A binder for this site has to cover a greasy patch of helix without stranding the polar and charged groups around it. The target is a STAS domain-containing protein from Acidobacteriota, whose site mixes leucine, isoleucine and methionine with serines, glutamates and a neighbouring loop. All structures and binding outcomes here are computed, and none comes from an experiment.

Target sequence: MGARADPAPDGRGGDHLPPRLDQDPHDPADGRSVTVETFELSIALRQGELAVLEVAGYINNEGGEAIAREAGTLLDAGCRTLLLDLHATRIINSIGISLLLEVLERTIEVKGTLAFCCLTPSIAKTFQIMGLAQYTRIFPDRASALAELAQVR

Starting binder, 66 residues: MRFIINISPGDERFFLRFERFYLRLREDDPNVRVELERDDGDETRRLRFIRRRDGEEEELVFTLER

In silico complex, binder last:
């Protein structure tokens, strides 16, 4: 399952797809029976002016705010290259994307670099169509990203 | 091709973030345009990114649902 940027939800709309048809809208928080609904964000690596943020879960309003807050803290502390590793993120909604645009603008303000790795094809296509891909670096995996980004500090 | 992303009601900073990005993008890339649309007589609002590449147009639509 790719990023949620493509599918149109049936019935509910908003930040997640509707659950099964037998689930009453009364309990909308349970969207999928087999997916992890928690969001986690960690600094996987700090090396010079490079930071790697590992993102797991749904990049929605709450996830996007967490990313933007952590990115801001890192940039304020002197970080200039931010790599967001999305290997554990399959879904991003429009609010999450808007918060990544905030991260991008902050990164541009300090003449830094925003990069992504491990994007699903759907998320990568979304970034390409909207033009985000032309202001960022996109890598297939963390290893290829580090091989290039660690030498630019 | 059309990709639709639903917007949670009440995030009014959403459009400001996209507007800021659009103003930068418009200066840098004439092959991308961004349009804000309302459906006639409808509360739904849409933000459309339209990209032309190699004679092909692709479209990404963000919609605000009721």
């Amino acid at each position: 399952m790719g990023a949620r940027a493509d599918p149109a939800p049936d019935g509910r709309g908003g930040d997640h797809l509707p659950p099964r048809l037998d689930q009453d809208p009364h309990d909308p928080a349970d969207g999928r029976s087999v997916t992890v609904e928690t969001f986690e964000l960690s600094i996987a690596l700090r090396q010079g002016e490079l930071a790697v943020l590992e993102v797991a879960g749904y990049i929605n309003n709450e996830g996007g705010e967490a990313i933007a807050r952590e990115a801001g803290t890192l940039l304020d502390a002197g970080c200039r290259t931010l790599l967001l590793d999305l290997h554990a993120t399959r879904i991003i909604n429009s609010i999450g994307i808007s918060l990544l645009l905030e991260v991008l603008e902050r990164t541009i303000e300090v003449k830094g670099t925003l990069a992504f790795c491990c994007l699903t094809p759907s998320i990568a296509k979304t970034f390409q169509i909207m033009g985000l891909a032309q202001y960022t670096r996109i890598f297939p995996d963390r290893a290829s990203a580090l091989a290039e980004l660690a030498q630019v500090r | 091709m059309r990709f639709i992303i639903n917007i949670s009601p009440g995030d009014e900073r959403f459009f400001l973030r996209f507007e800021r990005f659009y103003l930068r993008l418009r200066e840098d890339d004439p092959n991308v345009r961004v349009e804000l649309e309302r459906d006639d007589g409808d509360e739904t609002r849409r933000l459309r990114f339209i990209r032309r590449r190699d004679g092909e147009e692709e479209e990404l639509v963000f919609t605000l649902e009721r």

The binder's first helix lies along the target from Ser94 to Tyr135, while its strands reach the target's Ser94, Ile129 and Met130. Each mutant is made from the running best, initially the starting binder, and compared with it.

The first mutant is Phe3→Tyr/Phe14→His/Arg51→Lys. Phe3 rests on target Lys125 and Ile129, Phe14 covers target Ser94, Ile95 and Ser98, and Arg51 hydrogen-bonds to the target backbone at Gln128. Predicted affinity rises sharply, and this becomes the running best. Tyr3 keeps Ile129, Lys51 bonds to target Gln134, and His14 touches target Ile95 and Leu99 while hydrogen-bonding to Ser98. A ring that can also bond plausibly suits this partly polar spot. The binder also shifts, bringing its Tyr22 onto target Met130, so no single replacement can take the credit.

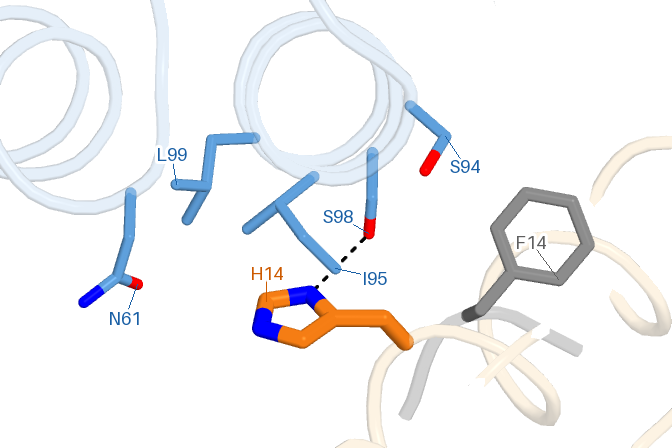
Phe14→His beside target Ser94, Ile95, Ser98 and Leu99, with the old side chain gray, the new one orange and target residues blue. These views use one predicted model apiece and draw its polar contacts as dashes; a bond that most other predictions lack is treated as absent in the text.

In Asp11→Pro/His14→Gly/Arg20→Gln/Leu60→Phe, the outgoing Asp11 touches target Ile95, His14 bonds to target Ser98, Arg20 forms a salt bridge with target Glu105, and Leu60 meets target Ile129 and Met130. The result is a large predicted loss, with no reliable binding arrangement. Glycine removes the ring and tends to loosen a helix, while glutamine removes the charge, and either could contribute.

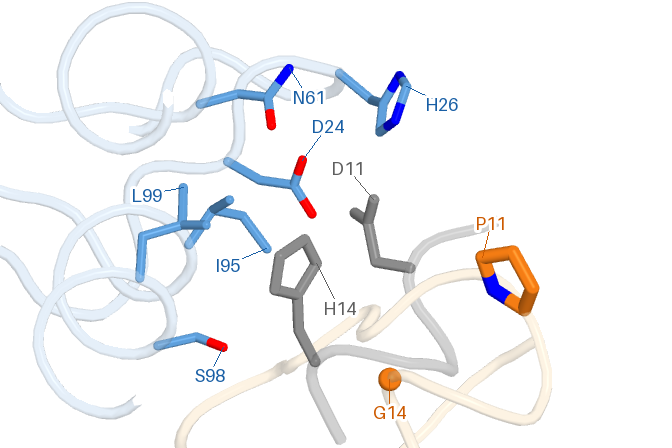
His14→Gly and Asp11→Pro overlaid on the earlier pose, near target Ile95, Ser98 and Leu99.

Tyr3→Phe/Phe18→Trp alters a strand contact with target Ile129 and a helix residue seated among target Ile97, Ser98, Leu101 and Met130. The pair is predicted to impair binding. Phe3 still meets Ile129, but Trp18 gives up Ile97 and Met130 and reaches target Ser94 as the binder moves. The larger ring probably fits this hydrophobic hollow less well.

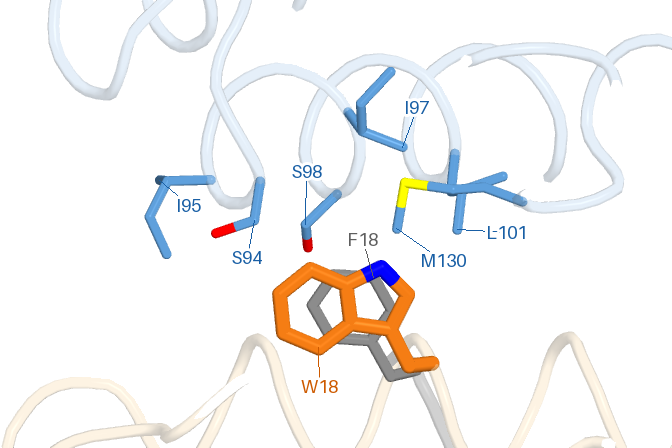
Phe18→Trp among target Ser94, Ile97, Ser98, Leu101 and Met130.

Arg20→Gln/Phe21→Leu/Leu60→Pro replaces the partner of target Glu105, a ring against target Leu101, Leu104, Gly131 and Tyr135, and a contact with target Ile129 and Met130. Predicted affinity falls steeply, and no dependable pose emerges. Proline may disrupt the binder's strand, although the lost charge and lost ring are also candidates.

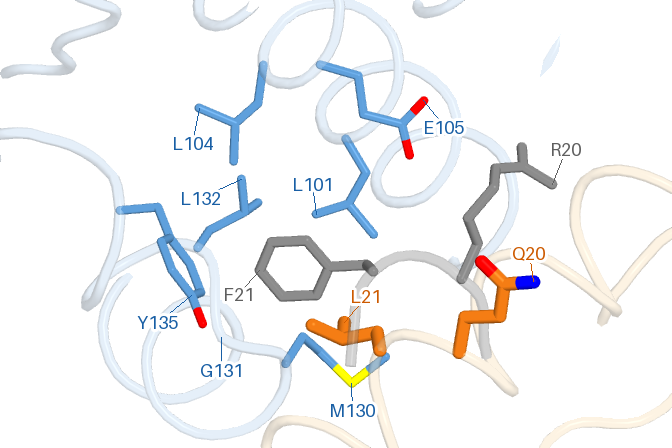
Phe21→Leu and Arg20→Gln near target Leu101, Leu104, Glu105 and Tyr135.

With Phe49→Gln/Glu58→Asp, both original residues only graze target Ile129. Predicted binding is essentially unchanged, and the running best stays. Gln49 still brushes Ile129 and the shorter Asp58 has no lasting contact, suggesting that neither position bears much load.

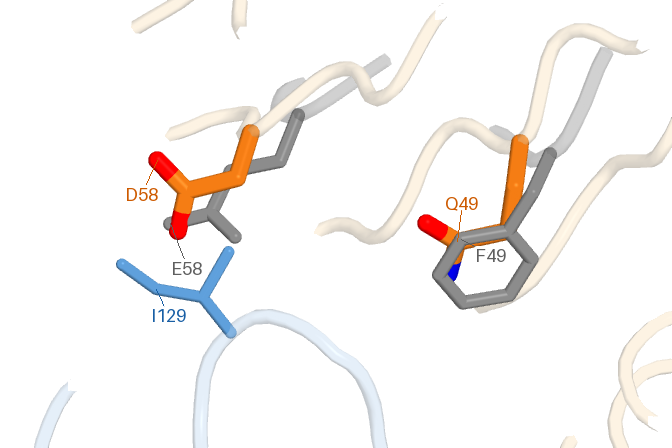
Phe49→Gln and Glu58→Asp beside target Ile129.

Ser8→Thr/Arg20→Met combines a loop residue that has no persistent target contact with the arginine paired to target Glu105. A large predicted loss follows. Neither new residue engages the target, and binder Asp11 leaves target Ile95. Methionine has length but no charge, so the missing salt bridge is the likelier cause, even though binder Arg24 now pairs with Glu105.

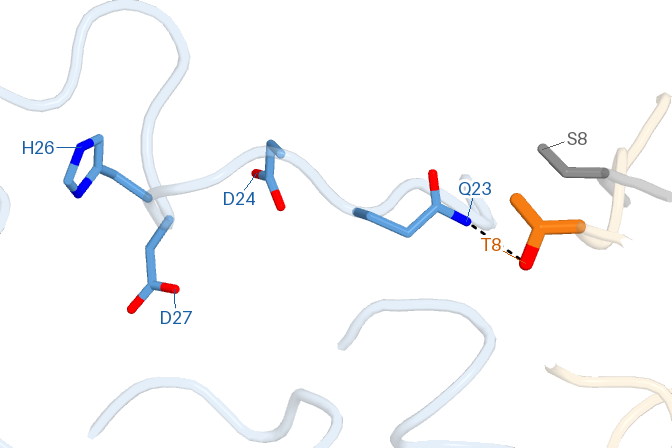
Ser8→Thr near target Gln23, Asp24, His26 and Asp27.

In Asn6→Tyr/Ser8→Asp/Arg24→Ser/Arg53→Lys, Asn6 and Ser8 start without stable contacts, Arg24 lies on target Tyr135, and Arg53 skims target Gln128. Predicted affinity holds level, and the mutant is not kept. Tyr6 makes a backbone hydrogen bond with target Arg4 and touches target Asp6, while Asp8 meets target Met1. Binder Ser24 and Asp28 no longer rest on Tyr135, so gains and losses may cancel.

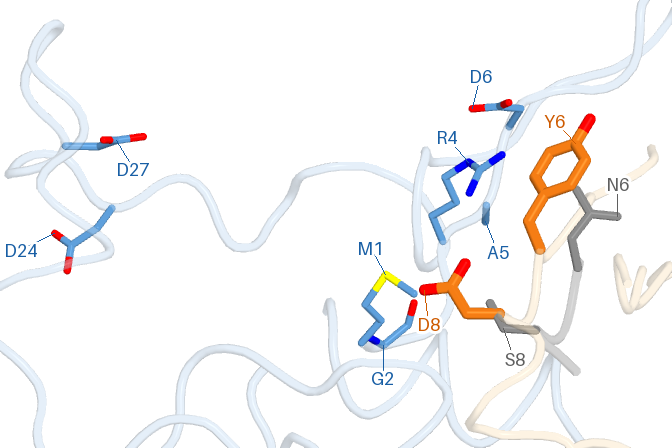
Asn6→Tyr and Ser8→Asp near target Met1, Arg4 and Asp6.

Ile7→Leu/Asp11→Glu changes a strand residue with no regular target contact and a loop residue against target Ile95. It is predicted to improve binding and becomes the running best. Leu7 lightly touches target Ser94 and Ile95, and Glu11 keeps Ile95. The binder resettles, adding contacts from its Tyr3 to target Leu17 and its Leu25 to target Gly131. The benefit may come from this repositioning, since the local chemistry hardly changes.

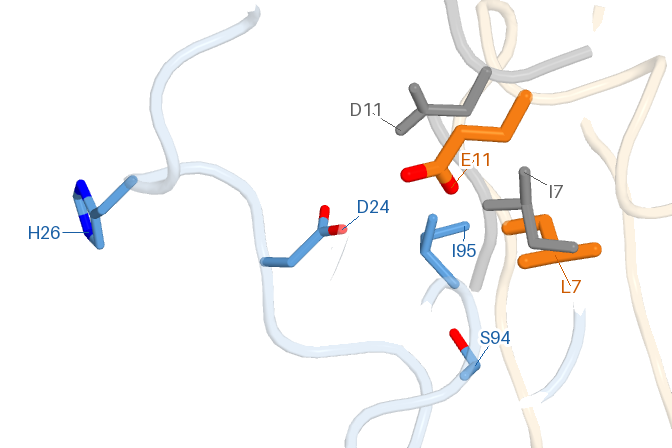
Asp11→Glu and Ile7→Leu near target Ser94 and Ile95.

For Met1→Gln/Ile4→Gln/Arg53→Thr, Met1 has no sustained contact, Ile4 grazes target Arg12, and Arg53 now leans on target Gln128. Predicted affinity drops a long way, leaving no trustworthy pose. These sparse contacts do not explain so large an effect.

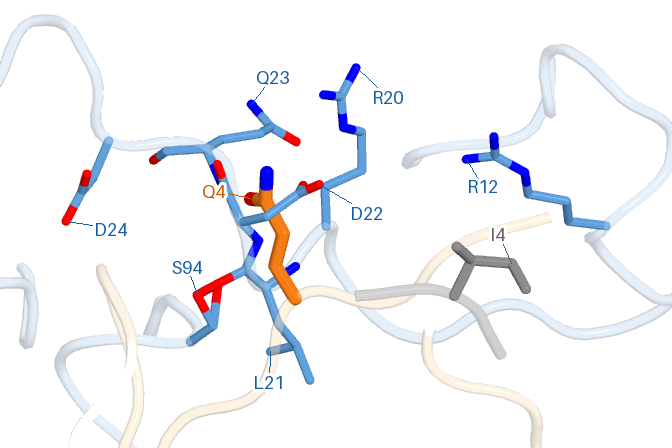
Ile4→Gln overlaid on the earlier pose, near target Arg12, Leu21, Asp22 and Ser94.

Ile4→Trp/Asn6→Lys/Leu60→His replaces two residues that skim target Arg12 and one that sits against target Met130. The combination is predicted to impair binding severely. Trp4 only brushes target Leu17, and Lys6 finds no partner. His60 touches target Ile129 and Met130 and bonds to the Ile129 backbone, but the binder moves, parting its Leu25 from target Gly131 and breaking a bond from its Lys51 to the target's Gln128 backbone. A polar ring may be a poor match for this greasy spot.

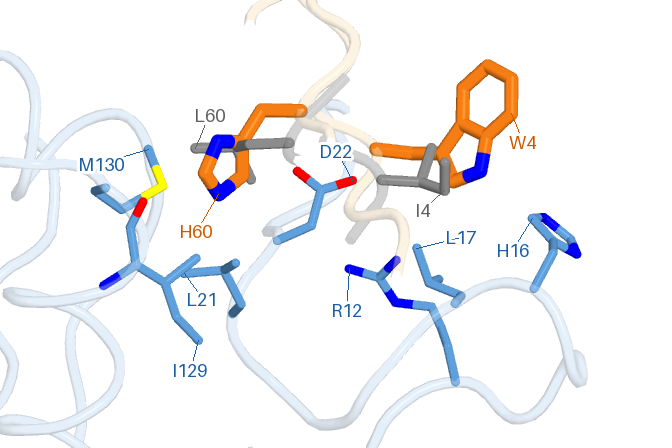
Leu60→His and Ile4→Trp with target Leu17, Ile129 and Met130.

In Tyr3→Phe/Ile4→Val/Arg20→Lys/Leu60→Asn, Tyr3 starts against target Leu17, Pro18 and Ile129, with Ile4 near target Arg12, Arg20 paired to target Glu105 and Leu60 on target Met130. The predicted loss is large. Phe3 trades Leu17 and Pro18 for target Thr126, and Lys20 touches Glu105 without a salt bridge, despite its charge. Asn60 meets Ile129, but it and binder Phe18 and Phe62 all leave Met130. Uncovering that methionine and losing the ion pair probably both matter.

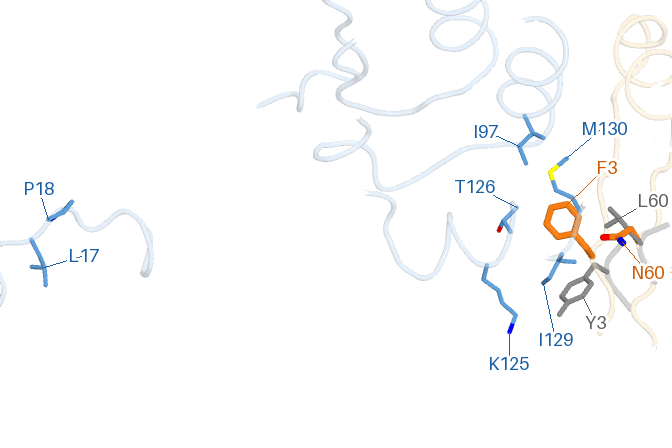
Tyr3→Phe and Leu60→Asn near target Pro18, Thr126, Ile129 and Met130.

Ile4→Glu/Phe21→His/Arg53→Val/Leu60→Val involves the light touch on target Arg12, the ring against target Leu101, Gly131 and Tyr135, and the contacts with target Gln128 and Met130, respectively. Predicted affinity rises, making this the running best. His21 keeps Leu101 and Tyr135 and adds a hydrogen bond to the Gly131 backbone. Val60 covers target Ile129 and Met130, Val53 stays on Gln128, and Glu4 grazes target Pro18. A shift also brings binder Ile5 onto target Ser94 and Met130. The new bond and valine's compact, strand-friendly shape are plausible contributors, though neither is tested alone.

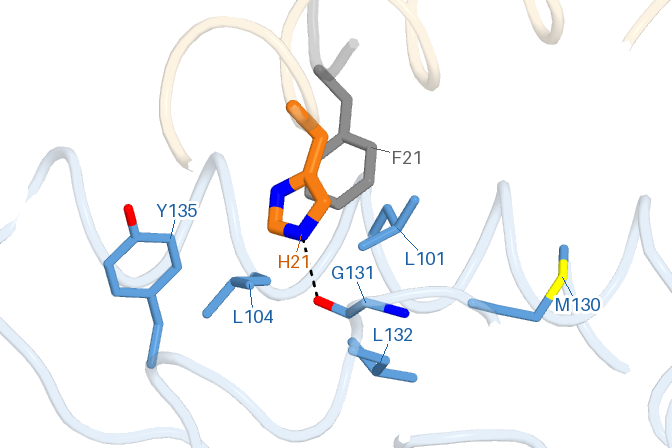
Phe21→His among target Leu101, Gly131 and Tyr135.

Ser8→Gly/Arg20→Asn changes a loop residue with no lasting contact and the salt-bridge partner of target Glu105. Predicted affinity falls heavily, and the complex has no reliable pose. Short, neutral asparagine cannot form that bridge, which is the likelier explanation, though glycine may also loosen the loop.

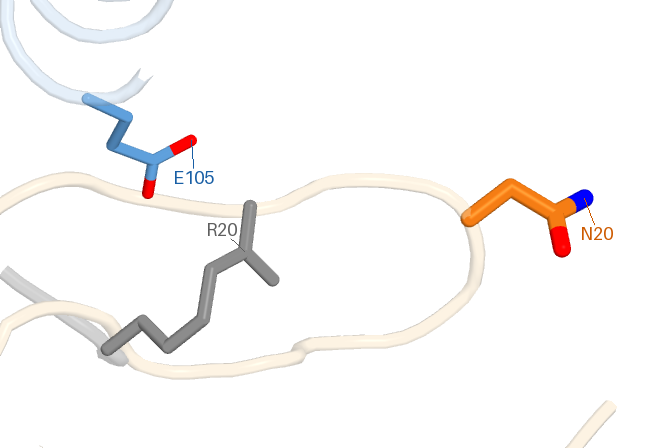
Arg20→Asn overlaid on the earlier pose, beside target Glu105.

In Asp29→Asn/Phe49→Met, Asp29 just reaches target Gln134 and Phe49 rests on target Gly131. There is no appreciable predicted change, so the running best stands. Asn29 hydrogen-bonds to Gln134, Met49 skims target Ile129, and binder Asp54 gains a salt bridge with target Lys125. Losses elsewhere, including binder Arg24's backbone bond to target Tyr135, may offset these additions.

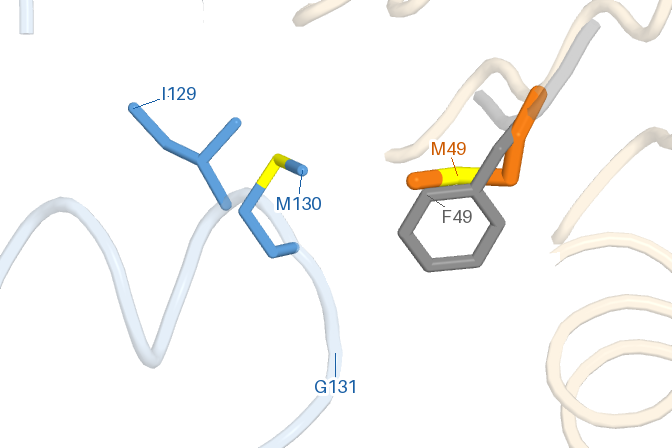
Phe49→Met near target Ile129, Met130 and Gly131.

Ile5→Val/Tyr22→Arg/Phe62→Tyr changes three residues that touch target Met130. Ile5 also meets target Ser94, and Tyr22 bonds to the Met130 backbone. This brings a large predicted loss, with no credible pose. Shortening one side chain, charging another and adding a hydroxyl to the third probably spoils the methionine's hydrophobic cover, but their effects cannot be separated.

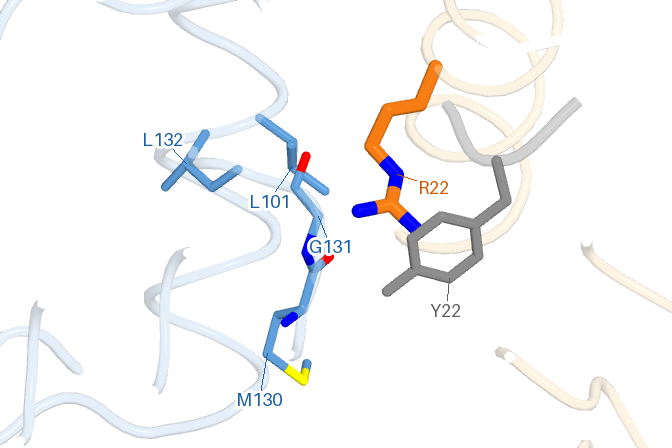
Tyr22→Arg overlaid on the earlier pose, near target Leu101, Met130 and Gly131.

Met1→Arg/Glu65→Gln alters two residues at the binder's ends, neither in steady contact with the target. Predicted binding stays about the same, and the mutant is set aside. The new residues also make no lasting contact, consistent with positions outside the interface.

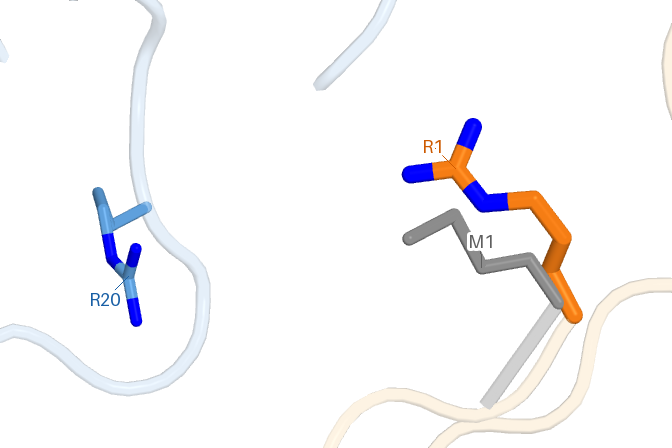
Met1→Arg near target Arg20.

The best design overall carries Phe3→Tyr/Phe14→His/Arg51→Lys, Ile7→Leu/Asp11→Glu and Ile4→Glu/Phe21→His/Arg53→Val/Leu60→Val. It shows a large predicted gain over the starting binder, and its interface is modelled with confidence.

Final sequence: MRYEINLSPGEERHFLRFERHYLRLREDDPNVRVELERDDGDETRRLRFIKRVDGEEEEVVFTLER

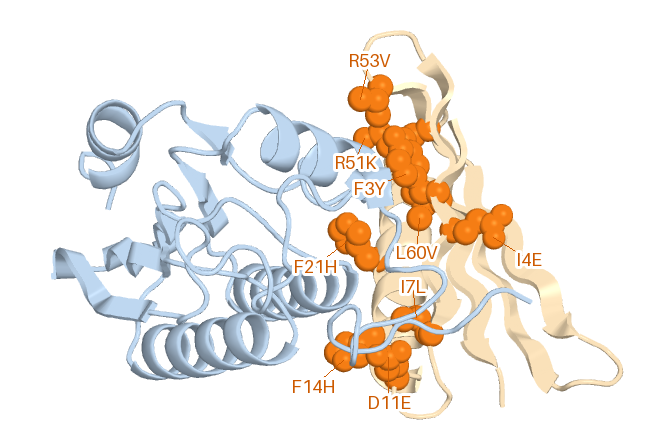
The final complex, with the target pale blue, the binder pale orange and side chains that differ from the start as orange spheres.

For this target, the predictions favor a hydrophobic core with hydrogen-bonding rings at its edges. Binder Phe18 sits among target Ile97, Leu101 and Met130, and binder Ile5, Tyr22, Val60 and Phe62 complete the cover over Met130, with Tyr3 on target Ile129. Binder His14 and His21 combine packing with bonds to target Ser98 and the Gly131 backbone. On the acidic flank, binder Arg13, Arg17 and Arg20 pair with target Glu102 and Glu105. Every mutant that replaces Arg20, even with lysine, shows a large predicted loss, although each carries other replacements too.

The predictions also favor leucine or valine at binder position 60, where aromatic, polar and proline residues appear only in mutants with large predicted losses. Tryptophan at binder position 18 and added polarity around target Met130 look best avoided. Binder positions 49 and 58 and the chain ends appear more tolerant, and extra contacts at the rim bring no predicted gain where others are lost in exchange.